Side-chain replacements in a minibinder against a ribosomal RNA methyltransferase

The starting design was a minibinder of 63 residues, modelled with its strands lying against ribosomal RNA small subunit methyltransferase D from a Gammaproteobacteria bacterium.

Target sequence: MTTKGKIRIIGGRYRGRKISVVHEEIRPTSDRVRETLFNWLNPKLVNKSCLDLFAGTGILGIEALSRGAKKVVFVDHRQDIVSEIKNQVTTLQLKNASVIFSDSLSYLENPKHLDPFDIIFLDPPFGVYSLEKLLEHIDKTKSLKPQGMVYYEFSQPLQKKMISNSWDNYRESHAGNVYYGLLTKKTLNKI

Starting design: QDIYHFADDFKSESGKQVLVFVNPDENSYLLIQDGKTIKPSDLSKKDRKKAKKIAKKALKRLQ

Predicted starting complex, target first:
């Protein structure tokens, strides 16, 4: 196995531990972006279920587990990526990590994943997915709890036309041409 | 739907790790070795039995 670099875990139980990046074409979320994201999530992350829907290196889901998430489901459509995520889970002895080899949209659309998530990380390949369409799939499949949050990381700024009225823009920022933020899911069915 | 849950792994007779994934919707399993999908026929008879046993146990738990 040939590493192409290392990513450090910034906080929580595994702070300072490093995971290997073994795939040249996968660009992990930068330390600065991850520090900002998990500062926004703290303390809301503790004992929460998370979905890392385009897991890649798995660093977002791993950081969540390090900071007290109850469980993380990692999804990726590449067998070499899911194999490497499993290796990292084993090396770090993470107990509440589930690894799924699947297309990400197929995973969302399967009605048999029974429990909605508190937090969903959306870090898809740039230029391949529409945030609007991903949010529609999450709503249609009820994959997110009513007070849940979605992290997004995209190559263009968030515009209000890209999200429905059921979402609130909780946090947003950018680092160069990487635009990221947190959306909250409002409960519109309350009387 | 081609959704595969990691079930368990084991060390084959060749000394290489075999990852077992299961698809509860299709009642099937898939094997990954060295980051690549392999067929059950690529394993020895003993290892193929072990992979199948792991898959059956995981399918029973997930269904």
């Amino acid at each position: 196995m040939t590493t192409k670099g290392k990513i450090r875990i910034i906080g929580g139980r595994y702070r300072g531990r490093k995971i290997s990046v073994v795939h040249e074409e996968i660009r992990p979320t930068s330390d600065r972006v991850r520090e900002t994201l998990f500062n926004w999530l703290n303390p809301k992350l503790v004992n929460k279920s998370c979905l890392d829907l385009f897991a890649g290196t798995g660093i977002l889901g791993i950081e969540a587990l390090s900071r007290g998430a109850k469980k993380v489901v990692f999804v990726d459509h590449r067998q070499d990526i899911v194999s490497e995520i499993k290796n990292q889970v084993t090396t770090l002895q993470l107990k509440n990590a589930s690894v799924i080899f699947s297309d990400s949209l197929s995973y969302l659309e399967n009605p048999k994943h029974l429990d909605p998530f508190d937090i969903i990380f959306l870090d898809p390949p740039f230029g391949v997915y529409s945030l609007e369409k991903l949010l529609e799939h999450i709503d249609k499949t009820k994959s997110l709890k009513p007070q849940g949050m979605v992290y997004y990381e995209f190559s263009q700024p968030l515009q209000k036309k890209m999200i429905s009225n059921s979402w609130d823009n909780y946090r947003e920022s950018h680092a160069g041409n990487v635009y990221y933020g947190l959306l909250t899911k409002k409960t519109l069915n309350k009387i | 739907q081609d959704i595969y849950h990691f079930a368990d792994d084991f060390k084959s007779e060749s000394g290489k790790q075999v990852l077992v994934f299961v698809n509860p919707d299709e009642n099937s399993y898939l094997l990954i070795q060295d980051g690549k999908t392999i067929k059950p026929s690529d394993l020895s008879k003993k290892d193929r039995k072990k992979a199948k046993k792991i898959a059956k146990k995981a399918l029973k738990r997930l269904q």

The binder's first strand paired with a target strand, Tyr4 and Phe6 making backbone hydrogen bonds to the target's Phe101 and Val99. Binder residues Tyr4, Phe21 and Leu30 packed against Phe101. Along a neighbouring target helix, the binder's Leu19 lay on Ser83 and Lys86, Asp9 formed a salt bridge with Lys86, and Gly35 bonded to the backbone of Asp80. Elsewhere, the binder's Asp25 reached a target loop at Asn110 and Lys112.

All structures and outcomes here were computed, and none was measured in an experiment. Each trial made replacements in the incumbent, the best design up to that point, and was compared with it.

Trial 1 changed isoleucine 3 to tyrosine and phenylalanine 21 to methionine, and predicted affinity fell steeply. Ile3, just before the first strand, had rested on the target's Ser102, Tyr107 and Asn110, while Phe21, on the second strand, had covered Val82, Val99 and Phe101. The variant could not be placed reliably on the target, and the loss could not be assigned to either replacement.

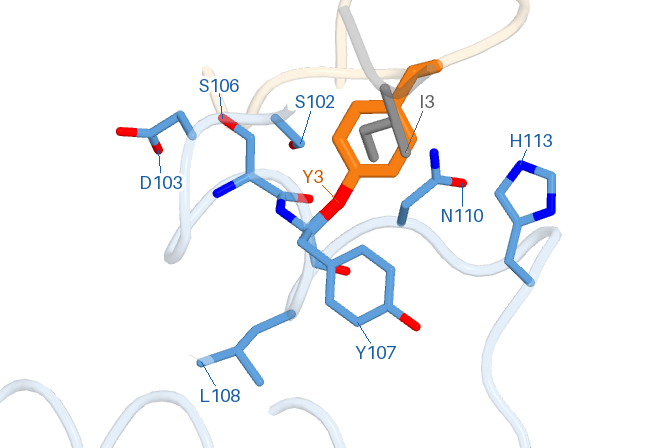
Isoleucine 3 to tyrosine near the target's Ser102, Tyr107 and Asn110, with the old side chain gray, the new one orange and target residues blue. Throughout, dashed lines are the polar contacts of just the one model drawn; the discussion ignores those that don't recur across predictions.

Trial 2 changed glutamine 1 to asparagine and aspartate 2 to asparagine. The design came out far ahead in the prediction. Both terminal residues only grazed the target before and after, but the binder's Pro24 now packed on the target's His113, and Asp25 hydrogen bonded to it. Removing a negative charge near the target's Asp103 may have helped, though the replacements were not tested separately. Both were carried forward in the new incumbent.

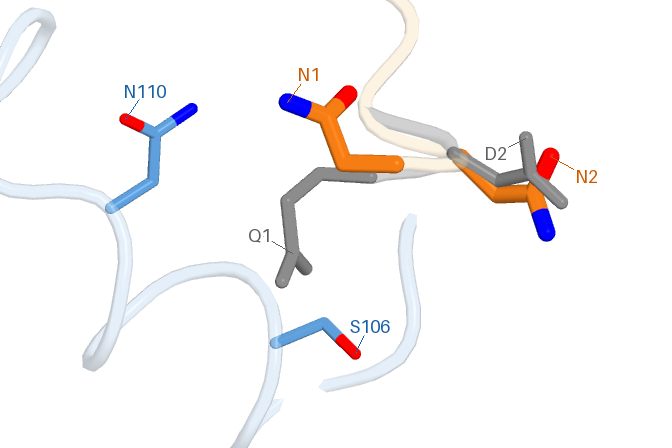
Glutamine 1 and aspartate 2 to asparagine, with the target's Ser106 and Asn110.

In trial 3, leucine 30 to tyrosine brought a large fall in predicted affinity. Leu30, on the third strand, had packed against the target's Phe101, and with tyrosine no dependable binding arrangement emerged. The longer, rigid side chain probably did not fit among the residues already surrounding that ring.

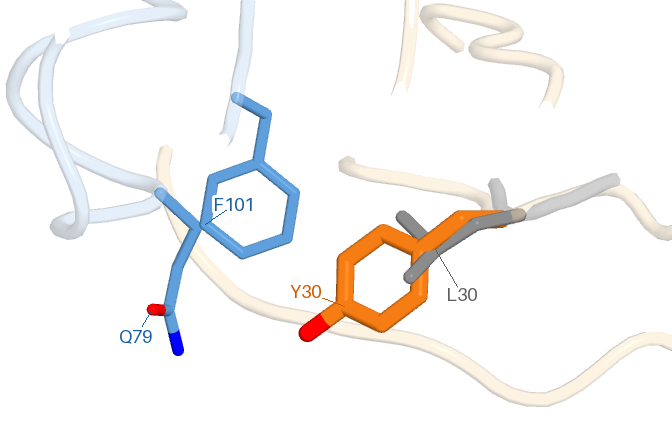
Leucine 30 to tyrosine, with the target's Gln79 and Phe101.

Trial 4 combined threonine 37 to glutamine with arginine 48 to glutamine, and came out behind in the prediction. In the incumbent, the loop residue Thr37 hydrogen bonded to the target's Gln79; glutamine made a bond involving the backbone instead. Position 48, in the binder's helix, had no lasting target contact in either form. The altered bond was a possible cause, but this pair could not establish it.

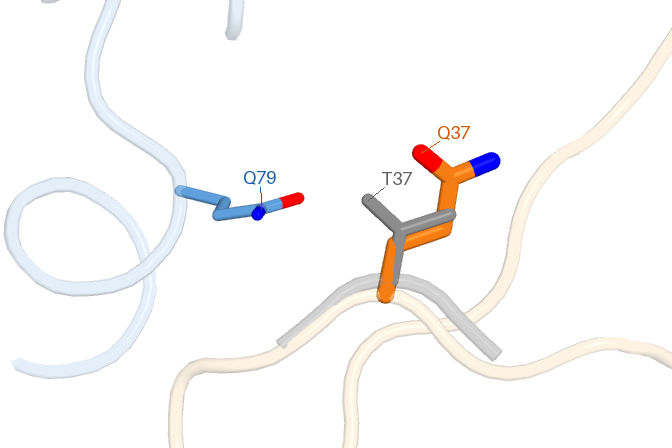
Threonine 37 to glutamine beside the target's Gln79.

With asparagine 2 to glutamate in trial 5, predicted affinity fell. Either residue merely brushed the target's Phe101 and Ser102, although the salt bridge from the binder's Asp9 to Lys86 disappeared. The local contacts did not explain the result, but it fitted the idea that a negative charge was unwelcome at position 2.

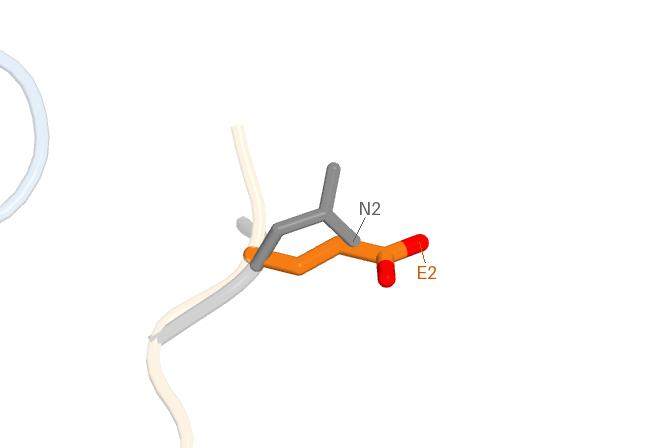
Asparagine 2 to glutamate, with no target residue near enough to be drawn.

Trial 6 changed aspartate 9 to asparagine and aspartate 25 to phenylalanine, which put the design far behind in the prediction. Neutral Asn9 gave up the salt bridge to the target's Lys86. Phe25 lay against Asn110 and Lys112 but could not reproduce aspartate's hydrogen bonds to Asn110 and His113. Polar contacts were lost at separate sites, and either loss might have dominated.

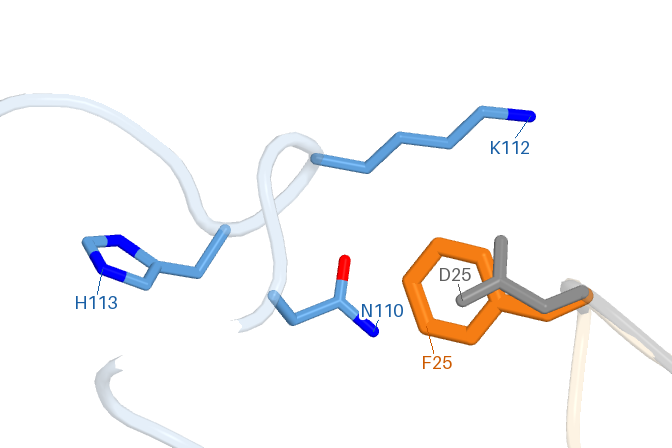
Aspartate 25 to phenylalanine, with the target's Asn110, Lys112 and His113.

Trial 7 introduced asparagine 2 to isoleucine and leucine 30 to isoleucine. Predicted affinity dropped sharply. Position 2 still only skimmed the target and Ile30 still packed on Phe101, so the contacts offered no clear explanation. Isoleucine branches closer to the backbone than leucine and may have fitted less well, but the terminal replacement could also have been responsible.

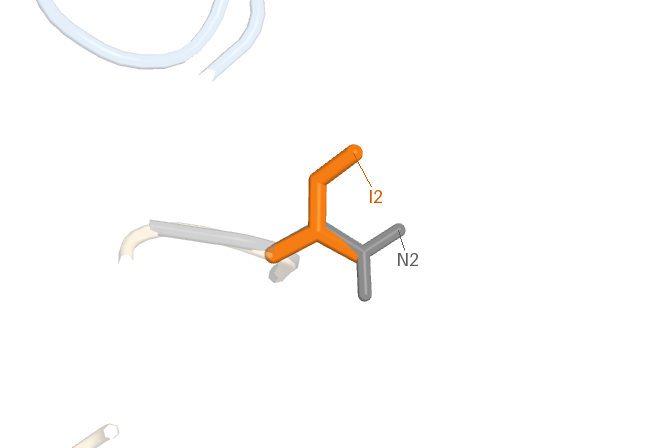
Asparagine 2 to isoleucine, with no target residue within drawing range.

Isoleucine 3 to valine and tyrosine 4 to tryptophan, made together in trial 8, came out far behind in the prediction. Val3 kept its target neighbours and added Ser106, and Trp4 retained both the backbone bond and the packing with Phe101. Farther away, the binder lost the bridge from Asp9 to Lys86, along with the packing of Pro24 and the hydrogen bond of Asp25 at His113. The paired changes in size may have shifted the whole binder.

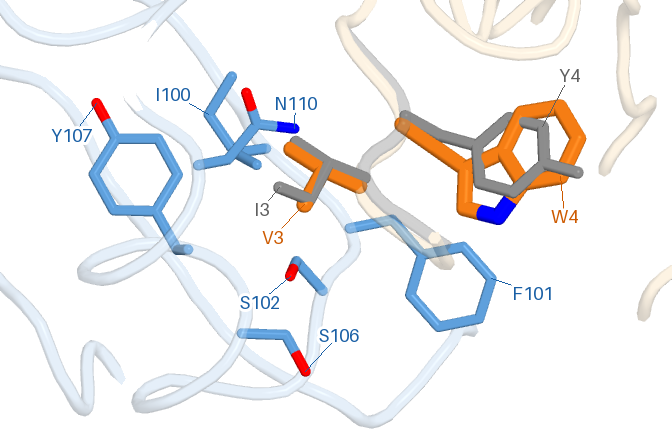
Isoleucine 3 to valine and tyrosine 4 to tryptophan, with the target's Phe101, Ser102, Ser106, Tyr107 and Asn110.

Trial 9 made threonine 37 to glutamine alone, and predicted affinity fell. The hydrogen bond to the target's Gln79 dwindled to a faint contact. This replacement was therefore unfavorable even without the change at position 48, perhaps because short threonine held its hydroxyl in place better than flexible glutamine held its amide.

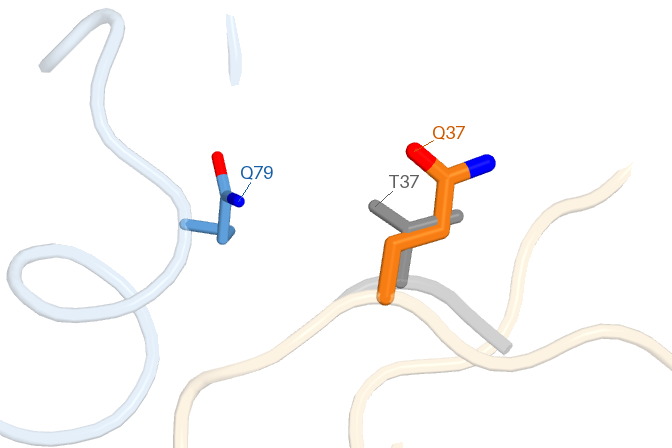
Threonine 37 to glutamine as a single replacement, with the target's Gln79.

In trial 10, aspartate 25 to serine left the design behind in the prediction. Serine hardly reached the target's Lys112 and made neither of the hydrogen bonds to Asn110 and His113, while the binder's Pro24 also came away from His113. Polarity alone seemed insufficient here; the loop probably needed the reach or the charge of a carboxylate.

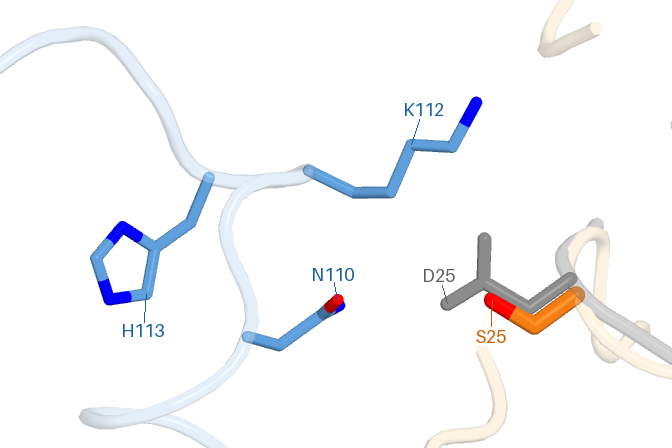
Aspartate 25 to serine, with the target's Asn110, Lys112 and His113.

Trial 11 changed leucine 19 to aspartate, and predicted affinity rose. On the second strand, leucine had simply packed against the target's Ser83 and Lys86. Aspartate hydrogen bonded to Ser83 and formed a salt bridge with Lys86 while still packing against it. The binder's Gln17 also gained a hydrogen bond to Asn87, although Pro24 lost its packing on His113. A carboxylate appeared to suit this polar helix face better than a hydrocarbon. The design became the incumbent, with Asp19 joining Asn1 and Asn2.

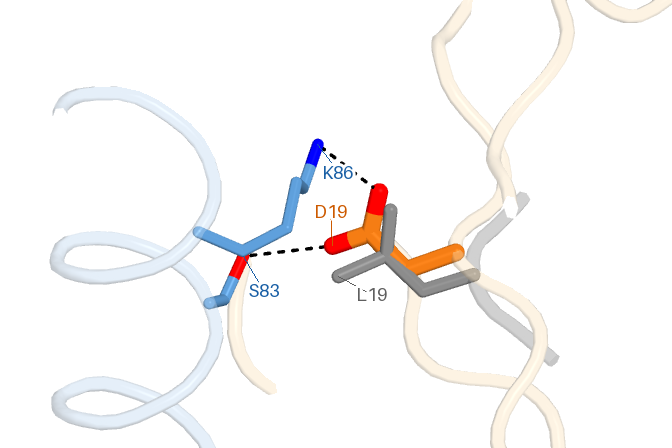
Leucine 19 to aspartate, with the target's Ser83 and Lys86.

Phenylalanine 21 to leucine, in trial 12, lowered predicted affinity greatly. The incumbent's ring touched both Val82 and Phe101 of the target, whereas leucine reached only Phe101, and the binder's Asp19 stopped packing on Lys86. Leucine was hydrophobic but apparently too small to span the target's helix and strand.

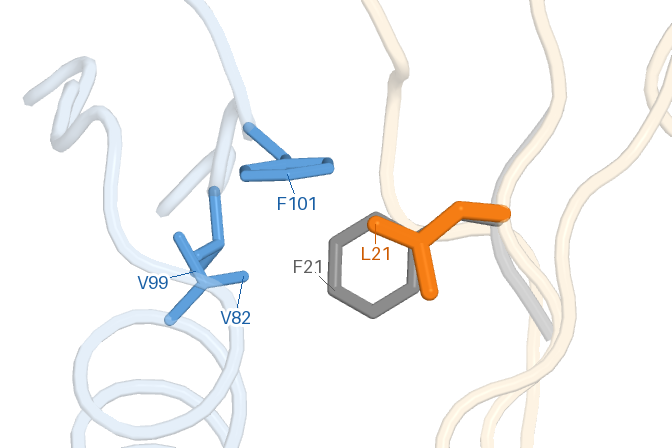
Phenylalanine 21 to leucine, with the target's Val82, Val99 and Phe101.

Trial 13 changed phenylalanine 21 to asparagine and came out far behind in the prediction. The variant had no trustworthy placement, so its contacts could not be read. A small polar amide was presumably a poor substitute for a ring on this nonpolar patch.

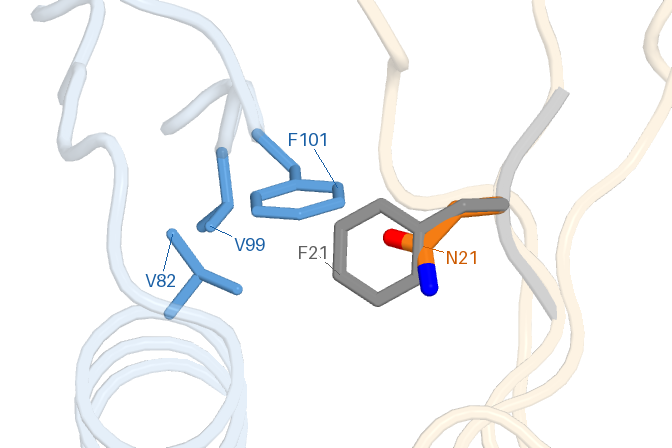
Phenylalanine 21 to asparagine, laid onto the incumbent's pose, with the target's Val82, Val99 and Phe101.

After phenylalanine 21 to valine in trial 14, predicted affinity fell a long way. Valine scarcely met the target's Phe101 and missed Val82, and the binder's Asp19 again lost its packing on Lys86. Together, the variants at position 21 suggested a need for the breadth of an aromatic ring.

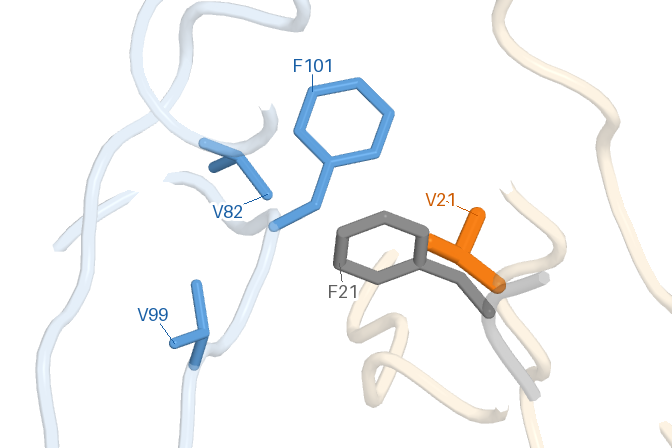
Phenylalanine 21 to valine, with the target's Val82, Val99 and Phe101.

Trial 15 changed glycine 35 to asparagine, and the design came out behind in the prediction. Asparagine packed on the target's Asp80 and hydrogen bonded to Ser83, but the backbone bond to Asp80 was gone. Glycine may have allowed a loop shape or a close approach worth more than the added side-chain contacts.

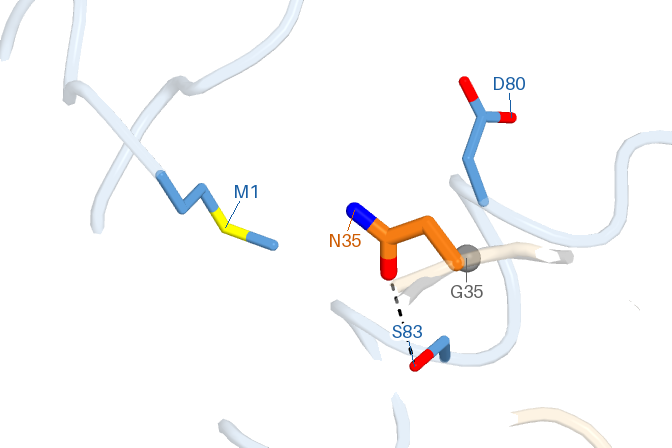
Glycine 35 to asparagine, with the target's Met1, Asp80 and Ser83.

With tyrosine 4 to phenylalanine in trial 16, predicted affinity stayed about level. The backbone bond and the packing with the target's Phe101 both persisted, suggesting that the hydroxyl contributed little. The incumbent kept its tyrosine.

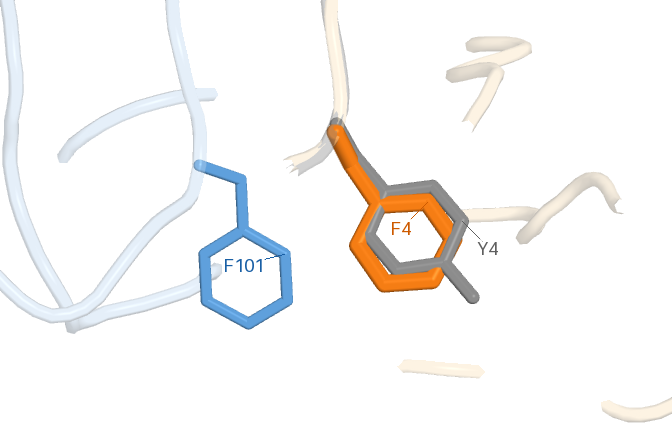
Tyrosine 4 to phenylalanine beside the target's Phe101.

In trial 17, tyrosine 4 to leucine came out behind in the prediction. Leucine also kept the backbone bond and packing with the target's Phe101. The binder's Ile32 now touched that ring too, while Gly35 lost its backbone bond to Asp80. The binder may have settled differently around the smaller side chain, which would favor a phenyl-sized ring at position 4.

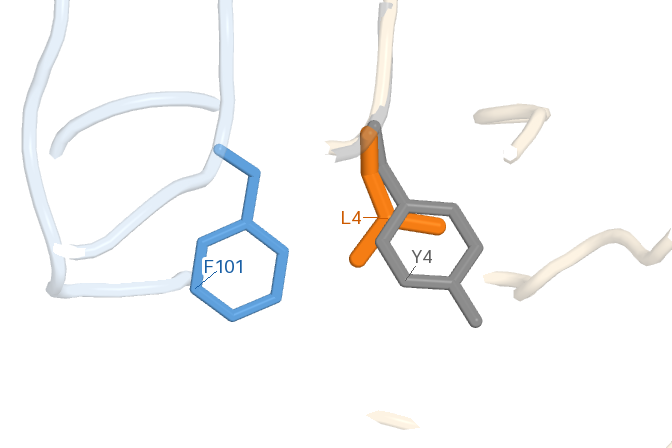
Tyrosine 4 to leucine beside the target's Phe101.

Trial 18 changed glutamine 17 to glutamate, and predicted affinity was essentially unchanged. This second-strand residue exchanged a hydrogen bond to the target's Asn87 for a salt bridge with Lys86, against which the binder's Asp9 now also packed. With Asp9 and Asp19 already serving that lysine, another carboxylate may have only offset the lost bond. The replacement was not kept.

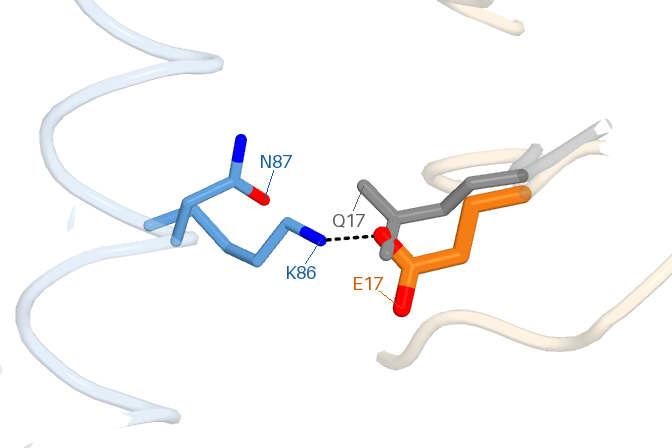
Glutamine 17 to glutamate, with the target's Lys86 and Asn87.

The best design overall was the incumbent from trial 11, carrying glutamine 1 to asparagine, aspartate 2 to asparagine and leucine 19 to aspartate. It came out far ahead of the start in the prediction, with a confidently modelled interface.

Final design: NNIYHFADDFKSESGKQVDVFVNPDENSYLLIQDGKTIKPSDLSKKDRKKAKKIAKKALKRLQ

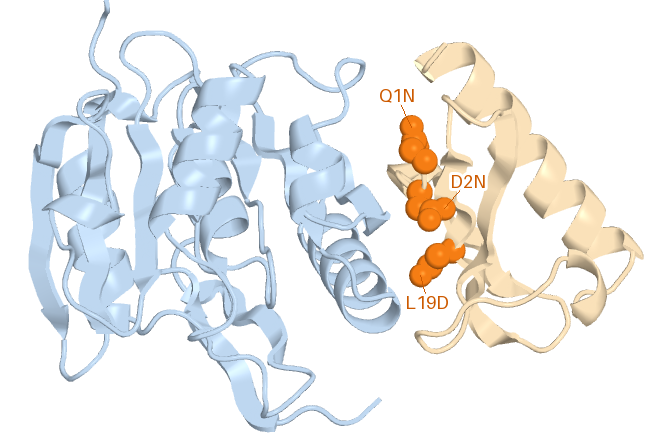
The final complex, with the target pale blue, the binder pale orange and the side chains that differ from the start as orange spheres.

For this target, the predictions favored a binder whose first strand paired with Val99 and Phe101 and whose nonpolar side chains fitted closely around the target's Phe101. That meant phenylalanine at binder position 21, tyrosine or phenylalanine at 4, and leucine at 30. Ile3 and Phe6 flanked this core, though neither was varied alone.

Around the core, they favored polar partners matched to the target: aspartate at binder position 19 for Ser83 and Lys86, aspartate at 25 for the loop bearing Asn110, Lys112 and His113, threonine at 37 for Gln79, and glycine at 35 beside Asp80. Asp9 also bridged to Lys86, position 17 accepted glutamine or glutamate, and asparagines at 1 and 2 did well as a pair. The changes to avoid, on these predictions, were a smaller side chain at 21, tyrosine at 30, leucine at 4, a negative charge at 2, loss of the carboxylate at 25, and longer side chains at 35 or 37.